Designing a helical minibinder against a ketosteroid isomerase-like protein

How does a small helical protein grip a surface that is partly oily and partly charged? This site, on a ketosteroid isomerase-like protein from Pseudomonadota, combines a proline-rich loop, a helix bearing nonpolar side chains, and nearby lysine and arginine residues. Nonpolar surface is worth covering, whereas burying a charge costs hydration that a partner must repay. Nothing here has been assayed: all structures and effects on binding are a model's predictions.

Target sequence: MGADMETRLRALEDEAEIQRLAARFSDAVNERDVVAFRSLWADQDAVWEIGEPLPPRSEGRDAIVGMLEGLFVVKHYFMQMTHTGVIDIDGDRATARFAIREHGRGEDTFYDDELVRQPDGWRFRRRSYLYRFLDQGPFPGNTYPVRPR

Starting binder, 68 residues: SEEEELRRQVLMGAIDDVKEAVKSIDDMTDKQIEAAIKYIEVLMEEFDLTDEQREELEAIIAQLEAAQ

A model of the two together, with the target as the first chain:
Amino acid sequence: MGADMETRLRALEDEAEIQRLAARFSDAVNERDVVAFRSLWADQDAVWEIGEPLPPRSEGRDAIVGMLEGLFVVKHYFMQMTHTGVIDIDGDRATARFAIREHGRGEDTFYDDELVRQPDGWRFRRRSYLYRFLDQGPFPGNTYPVRPR
Amino acid sequence: SEEEELRRQVLMGAIDDVKEAVKSIDDMTDKQIEAAIKYIEVLMEEFDLTDEQREELEAIIAQLEAAQ
Repeated sequence: MGADMETRLRALEDEAEIQRLAARFSDAVNERDVVAFRSLWADQDAVWEIGEPLPPRSEGRDAIVGMLEGLFVVKHYFMQMTHTGVIDIDGDRATARFAIREHGRGEDTFYDDELVRQPDGWRFRRRSYLYRFLDQGPFPGNTYPVRPR
Repeated sequence: SEEEELRRQVLMGAIDDVKEAVKSIDDMTDKQIEAAIKYIEVLMEEFDLTDEQREELEAIIAQLEAAQ
């Protein structure tokens, strides 16, 4: 009874934390918060892949942050919305799939994720951004800064 | 194929983004210029570019380097 209840509670907490991690990813990107963004990735062996069949692959937290910084320079507008994910937890590892709506590049996409539990919480070990629909046109309308830079 | 078309569209979009960004080159810090150059280098390494696309991106890198 107690062990079963504790196992069920841990599973719920892990799922909630992983959903929150994906939400924090979008929040960090939308706010251009590089420090928050960096903190979401595993200390070791982190990989960010931007799109099969596309090759851009960043290995390690420093390279991942560098790629994001480049994207911030070349994209004057970027807004990512993450939907509730499908999560499968196996001990200290998890996989997830999150549907993404994004203005800027990749209107409808998925992230396929591998996550690991570190002492201070769950982290992205691998995020693979997979296109389902891409709109290459310019954004119609006006854009506004989220906050001053 | 759909995959080849997607790849072409993403590359074309990335090149367009770079071209638009360098219109504001005078507003870039040295760190931003360095980040932009690294982004372009990733594109050139990871995609099969036409001679024209390669020449265009190399010219943009030179423009960014001159602005440092």

Each round mutates the incumbent, the best design so far, and is judged against it. The binder residues discussed are all numbered below 50, and the target residues 50 or above.

Round 1. Leu6Asn replaces a leucine in the binder's first helix that rests against target Tyr131. The modelled interface deteriorates, and the starting design remains the incumbent. Asn6 only grazes the tyrosine, probably because a small polar amide covers an aromatic ring poorly.

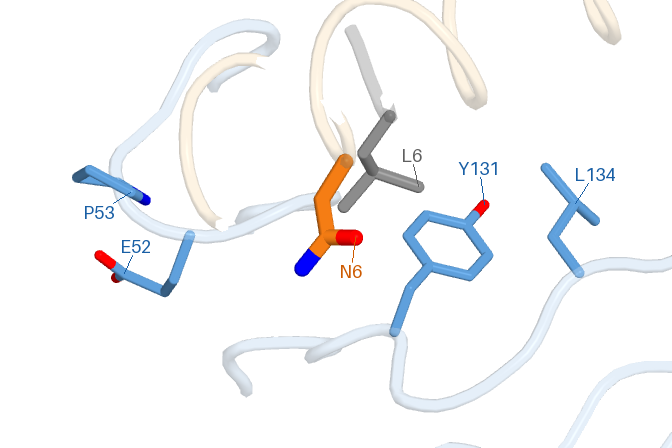
Leu6Asn near target Pro53 and Tyr131, with the old side chain in gray, the new one in orange and target residues in blue. Each close-up shows one of several predicted models, with close polar atoms joined by dashes; the text counts only contacts that most of the models share.

Round 2. Leu6Ile, Asp17Glu and Phe47Tyr come together. Leu6 touches target Tyr131; Asp17 touches Val74 and forms salt bridges with Lys75 and Arg105; Phe47, in a binder loop, lies against Pro55 and Pro56. The modelled interface deteriorates, so none is kept. Ile6 shifts to Leu54, Glu17 retains the salt bridges but leaves Val74, and Tyr47 hydrogen-bonds to the Pro55 backbone but leaves Pro56. Lost nonpolar contact may be the cost, though no single mutation can be blamed.

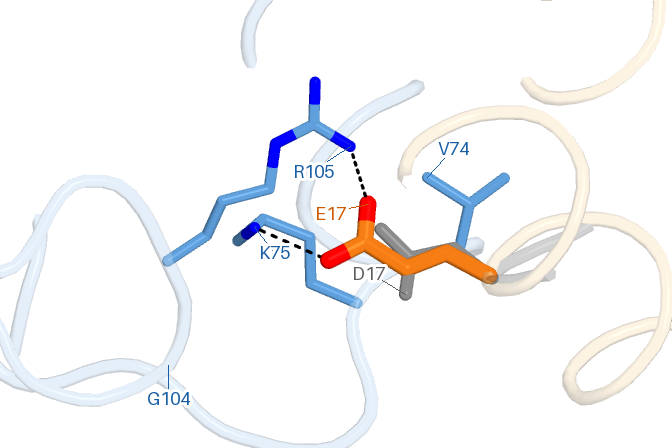
Asp17Glu beside target Val74, Lys75 and Arg105.

Round 3. The mutations are Glu3Asn, Ala14Glu and Gln32Glu. Glu3 touches target Pro53, Ala14 has no lasting contact, and Gln32, in the second helix, meets Val73. The modelled interface improves, and all three enter the incumbent. Positions 3 and 32 keep their partners, while Glu14 gains a salt bridge with Lys75. That charge pair is a plausible cause, but it is not tested alone.

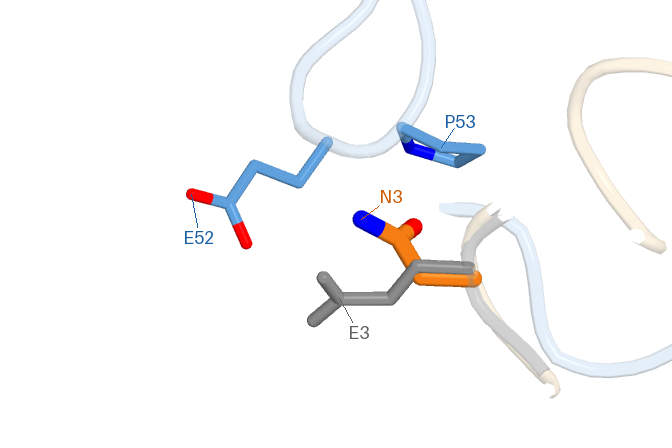
Glu3Asn beside target Glu52 and Pro53.

Round 4. Asn3Leu, Gln9Met and Val18Leu alter the first helix, where Asn3 touches target Pro53, Gln9 touches Gln136 and makes a backbone hydrogen bond to it, and Val18 meets Val74. The modelled interface deteriorates, and the set is dropped. Leu3 moves to Glu52, Met9 keeps its contact without the hydrogen bond, and Leu18 stays on Val74. Binder Arg7 gains a salt bridge with Glu52, which apparently does not offset the losses.

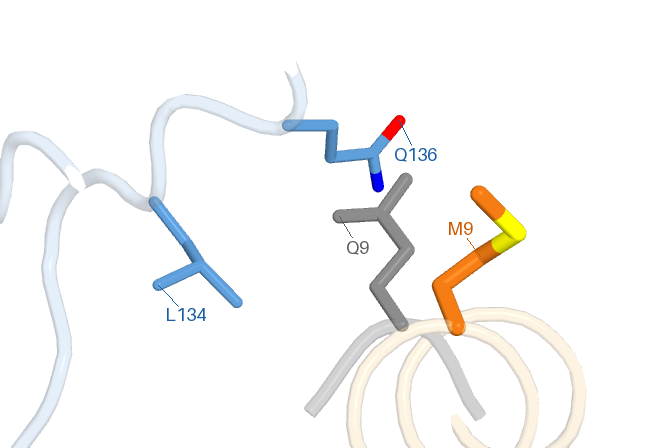
Gln9Met near target Leu134 and Gln136.

Round 5. Asn3Phe, Asp17Asn and Glu32Gln change the residues that respectively touch target Pro53, pair with Lys75 and Arg105, and meet Val73. With these, the modelled interface deteriorates; the incumbent stands. Phe3 spans Glu52 and Pro53, and Gln32 stays on Val73. Neutral Asn17 touches Val74 but cannot form salt bridges, and binder Gly13 loses its backbone hydrogen bond to Arg105. Removing a charge opposite basic residues is a likely contributor.

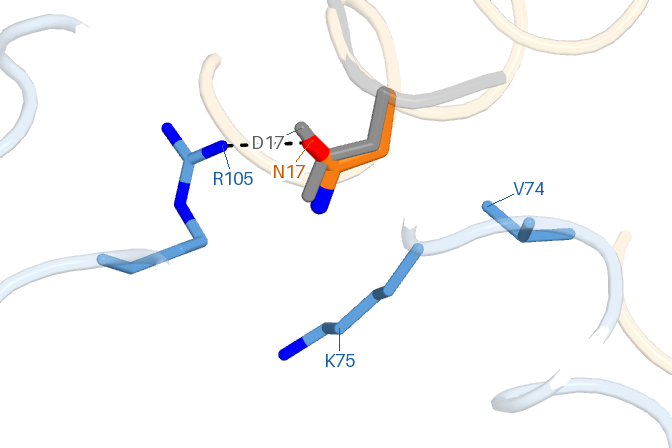
Asp17Asn with target Val74, Lys75 and Arg105.

Round 6. Glu46Phe changes a second-helix residue that lies against target Pro55 and Pro56. The modelled interface improves, and Phe46 is carried forward. It keeps both prolines and reaches Arg57. Binder Phe47 gains contact with Pro56, although Val42 loses it and the Gln9 hydrogen bond to Gln136 goes. Aromatic faces sit well against proline rings and arginine, which probably suits this patch better than a carboxylate does.

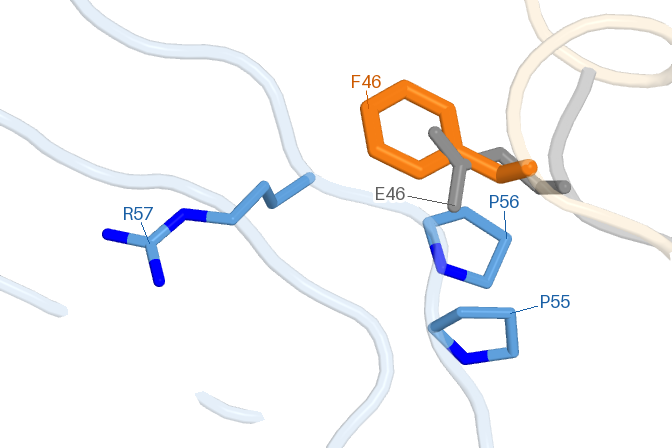
Glu46Phe with target Pro55, Pro56 and Arg57.

Round 7. Asp17Glu, by itself, lengthens the acid that pairs with target Lys75 and Arg105. The modelled interface deteriorates, so Asp17 stays. Glu17 still touches Lys75 but forms neither salt bridge. In this setting, the extra methylene seems to misplace the carboxylate.

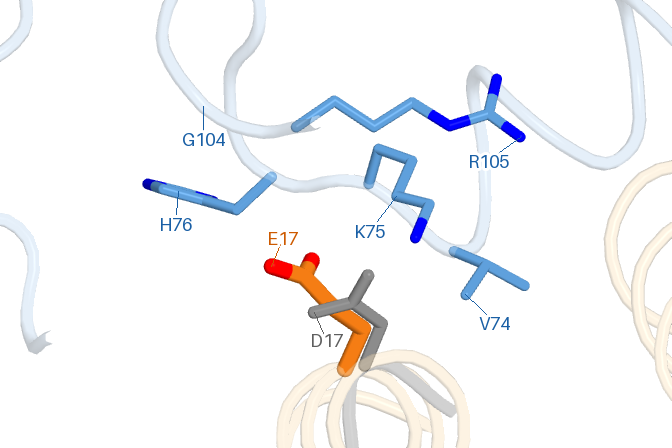
Asp17Glu near target Lys75, His76 and Arg105.

Round 8. Gln9Ser, Glu14Ala, Phe46Ile and Phe47Leu are combined. Gln9 touches target Gln136, Glu14 pairs with Lys75, Phe46 covers Pro55 through Arg57, and Phe47 meets Leu54 and Pro56. The modelled interface deteriorates sharply, and all are discarded. Ser9 merely brushes the target, Ala14 and Leu47 make no stable contact, Ile46 retains only Pro56, and binder Val10 leaves Leu54. The damage is probably shared among these losses.

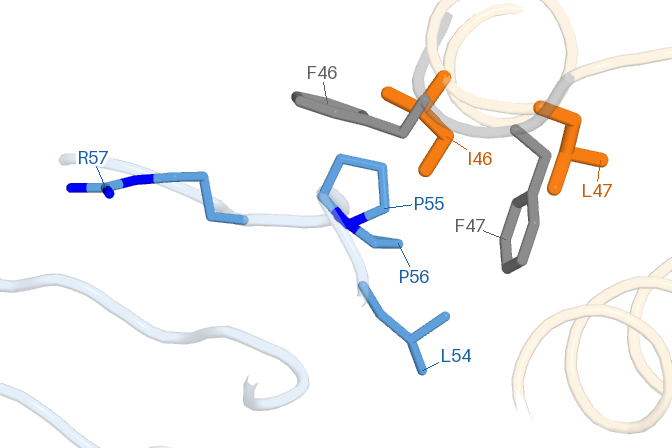
Phe46Ile and Phe47Leu along target Leu54, Pro55, Pro56 and Arg57.

Round 9. Arg7Gln replaces a first-helix residue that hydrogen-bonds to the backbone of target Pro53 and touches Leu54. The modelled interface is essentially unchanged, and the incumbent keeps Arg7. Gln7 reproduces both interactions, suggesting that reach and a hydrogen-bond donor matter more here than positive charge.

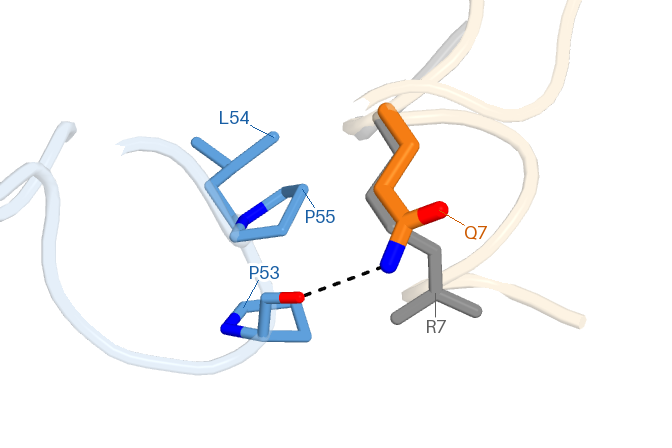
Arg7Gln beside target Pro53, Leu54 and Pro55.

Round 10. Leu6Ile, Asp17Glu, Lys38Asn and Phe47Tyr arrive together. Leu6 touches target Pro53 and Tyr131, Asp17 pairs with Lys75 and Arg105, Lys38 in the second helix has no lasting contact, and Phe47 meets Leu54 and Pro56. The modelled interface improves greatly, making this the incumbent. Ile6 keeps Pro53, Glu17 pairs with Lys75 alone, Asn38 skims Gly66 and Met67, and Tyr47 covers Pro55 and Pro56. Elsewhere in the binder, Lys31 gains a salt bridge with Glu69, Arg7 moves from Leu54 to Pro55, Val10 leaves Tyr131, and Val18 loosens from Val74. These contacts do not readily explain so large a gain. Three of the mutations also appear in round 2, so Lys38Asn, the changes accepted since, or both may make the difference.

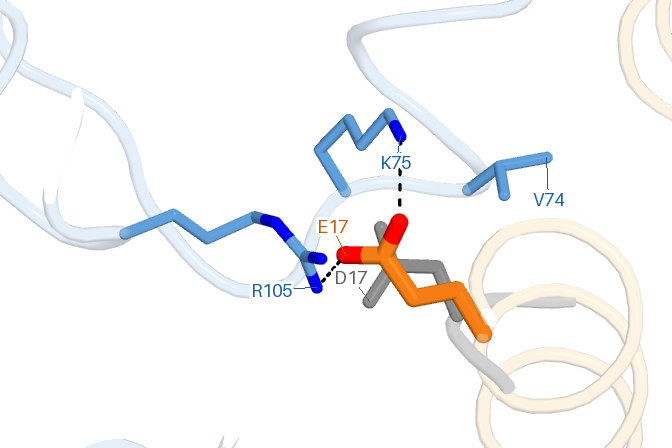
Asp17Glu facing target Val74, Lys75 and Arg105.

Round 11. Phe46Glu puts the original acid in place of the ring covering target Pro55, Pro56 and Arg57. The modelled interface deteriorates markedly, and Phe46 stays. Glu46 touches the prolines but not Arg57, despite its opposite charge, and a new salt bridge from binder Arg7 to Glu52 does not compensate. This supports the reading of round 6.

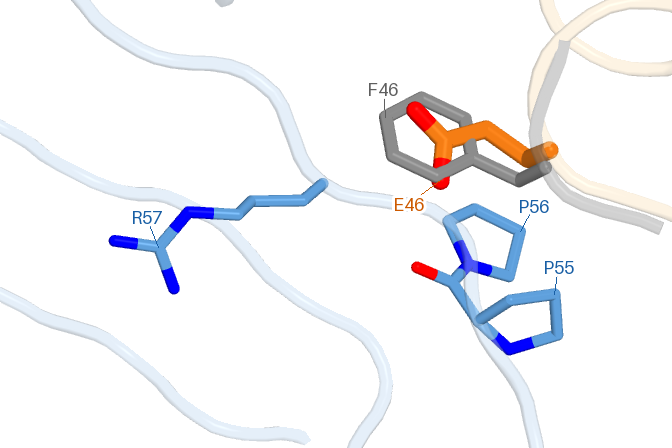
Phe46Glu against target Pro55, Pro56 and Arg57.

Round 12. Phe46Ile places a branched aliphatic side chain at the same patch. Again the modelled interface deteriorates greatly, leaving the incumbent in place. Ile46 reaches only target Pro56, which binder Tyr47 no longer touches. Hydrophobicity alone appears insufficient; the ring's breadth and flatness probably count.

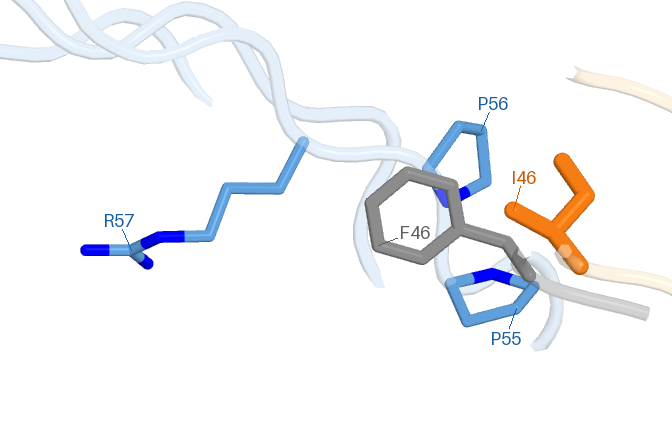
Phe46Ile against target Pro55, Pro56 and Arg57.

Round 13. Val42Trp enlarges a second-helix residue that touches target Met67. The modelled interface deteriorates sharply, and Val42 is retained. Trp42 adds contact with Pro56, but binder Lys31 loses its salt bridge with Glu69, Tyr39 its hydrogen bond to Lys75, and Phe46 its contact with Arg57. Such scattered losses suggest that the bulky indole displaces the helix.

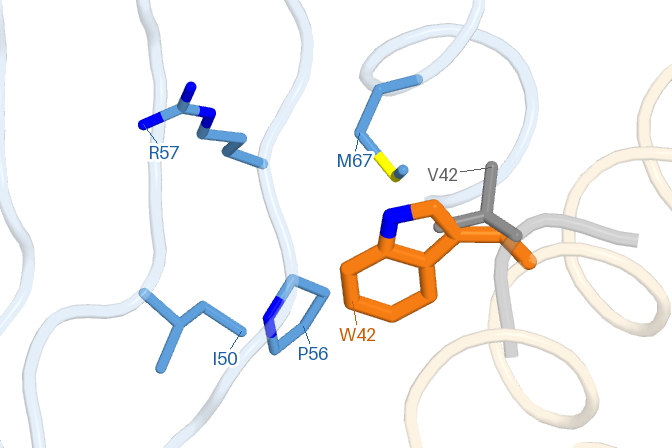
Val42Trp among target Pro56, Arg57 and Met67.

Round 14. Next come Gln9Glu, Asn38Phe and Tyr47Thr. Gln9 grazes target Gln136, Asn38 skims Gly66 and Met67, and Tyr47 covers Pro55 and Pro56. The modelled interface deteriorates greatly, so none survives. Glu9 makes a backbone hydrogen bond to Gln136, Phe38 lies against Ala63, Gly66 and Met67, and Thr47 exchanges the prolines for Leu54. Other contacts rearrange, and the polar links from binder Lys31 and Tyr39 vanish. Added bulk at 38 or the missing ring at 47 could be responsible.

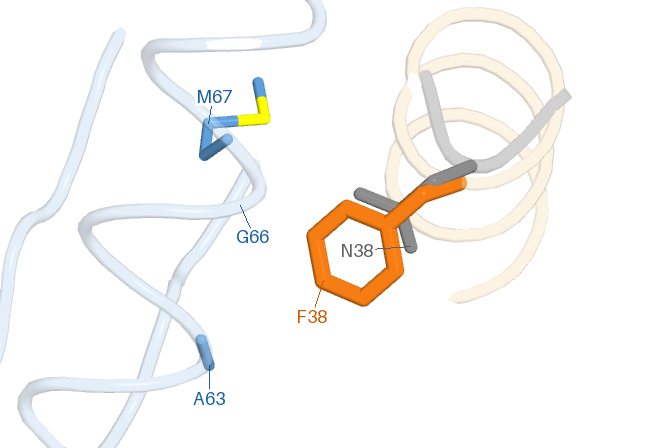
Asn38Phe beside target Ala63, Gly66 and Met67.

Round 15. Arg7Gln, Gln9Glu and Tyr47Phe are combined. Arg7 hydrogen-bonds to the target Pro53 backbone and touches Pro53 and Pro55, Gln9 grazes Gln136, and Tyr47 covers Pro55 and Pro56. The modelled interface deteriorates, and the incumbent holds. Gln7 keeps the hydrogen bond while touching Leu54 and Pro55, and the other positions keep their partners. The contacts offer no clear explanation.

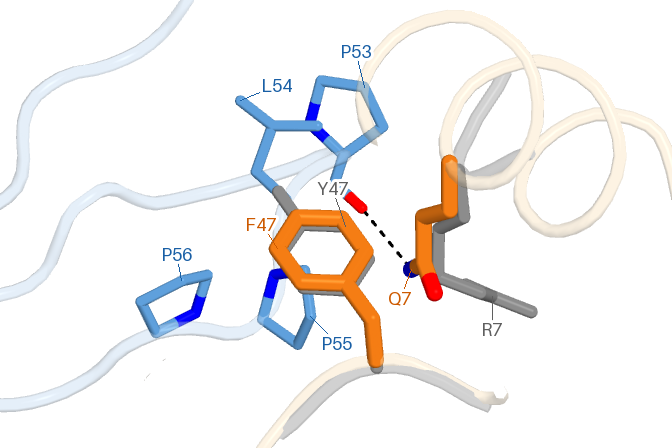
Arg7Gln and Tyr47Phe along target Pro53, Leu54, Pro55 and Pro56.

Round 16. The mutations are Ile6Tyr, Val18Thr, Ala21Val and Met28Phe. Ile6 touches target Pro53, Val18 brushes Val74, Ala21 rests on Val74, and Met28, in a binder loop, meets Val73. The modelled interface deteriorates markedly, and the set is dropped. Tyr6 moves to Tyr131, while the others keep their partners. Binder Glu17 gains a hydrogen bond to the His76 backbone, but Asn3 leaves Pro53, Arg7 leaves Pro55, and Tyr39 loses its bond to Lys75. The larger side chains may shift how the binder sits.

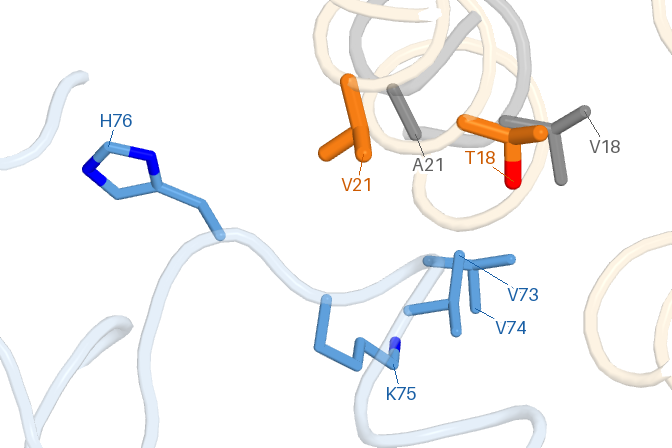
Ala21Val and Val18Thr near target Val73, Val74 and Lys75.

Round 17. Glu14Leu, Glu17Asp and Phe46Met change the acids paired with target Lys75 and the ring over Pro55 through Arg57. The modelled interface deteriorates greatly; nothing is carried forward. Asp17 pairs with Lys75 and Arg105, but Leu14 finds no stable partner, Met46 misses Arg57, and binder Lys31 and Tyr39 lose their polar links. Removing the acid at 14 and the ring at 46 may both contribute, as in round 8.

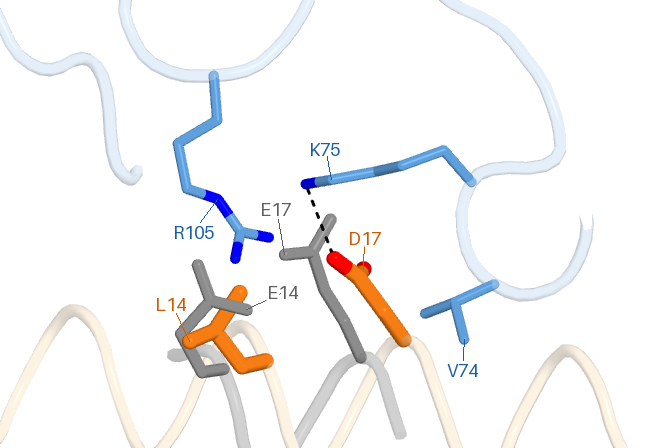
Glu17Asp and Glu14Leu near target Val74, Lys75 and Arg105.

Round 18. Arg7Ser shortens the residue that hydrogen-bonds to the target Pro53 backbone and touches Pro53 and Pro55. The modelled interface deteriorates, so Arg7 remains. Ser7 only brushes Leu54, although binder Val18 regains Val74. Unlike glutamine, serine seems too short to make the hydrogen bond.

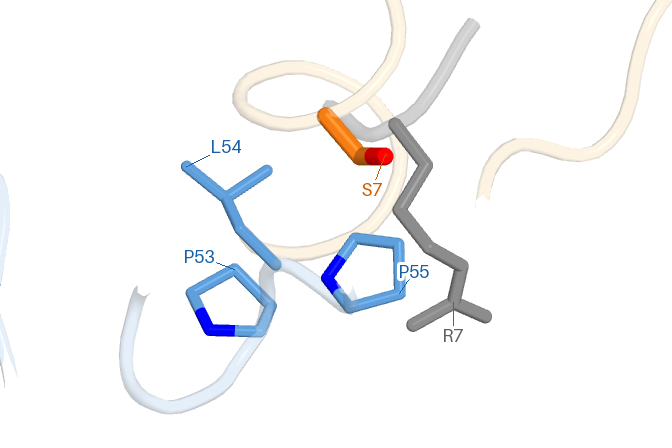
Arg7Ser beside target Pro53, Leu54 and Pro55.

Round 19. Glu14Asp, Ala21Ser and Lys31Ala alter residues that respectively pair with target Lys75, touch Val74 and pair with Glu69. The modelled interface deteriorates sharply, and the incumbent is kept. Asp14 pairs with Lys75 and Arg105, Ser21 stays on Val74, and binder Val18 regains it. However, Ala31 has no lasting contact, and Tyr39 loses its bond to Lys75. Those losses may outweigh the new salt bridge, though their effects cannot be separated.

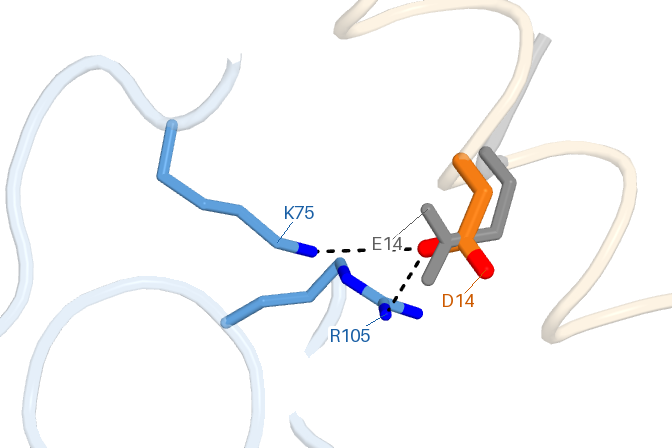
Glu14Asp with target Lys75 and Arg105.

The best design overall comes from round 10 and carries Glu3Asn, Leu6Ile, Ala14Glu, Asp17Glu, Gln32Glu, Lys38Asn, Glu46Phe and Phe47Tyr. Its modelled interface is greatly improved over the start and is predicted with confidence.

Final sequence: SENEEIRRQVLMGEIDEVKEAVKSIDDMTDKEIEAAINYIEVLMEFYDLTDEQREELEAIIAQLEAAQ

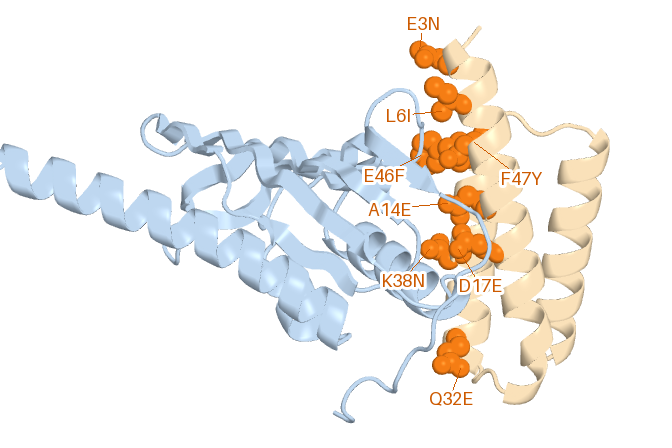
The final complex, with the target in pale blue, the binder in pale orange and side chains that differ from the start as orange spheres.

What does this target want? The predictions favor aromatic cover for its proline-rich loop. The clearest case is binder Phe46 over Pro55, Pro56 and Arg57, where glutamate and isoleucine both fare much worse; support for the neighboring Tyr47 comes only from combined mutations. At target Pro53, they favor a long hydrogen-bond donor at position 7, arginine or glutamine rather than serine, and a nonpolar neighbor at position 6.

Near target Lys75, the predictions favor acids at binder positions 14 and 17, with the better length at 17 depending on the surrounding sequence. Along the target helix, the best design places Tyr39 across Met67, Gly70, Leu71 and Val74, compact Val42 on Met67, Ala21 on Val74, and Met28 and Glu32 on Val73. The Tyr39 hydrogen bond to Lys75 and the Lys31 salt bridge with Glu69 appear worth preserving, since their loss repeatedly accompanies large predicted setbacks, though neither is tested alone. The predictions argue against tryptophan at 42, against giving up the ring at 46, and against adding a local contact at the expense of the wider fit.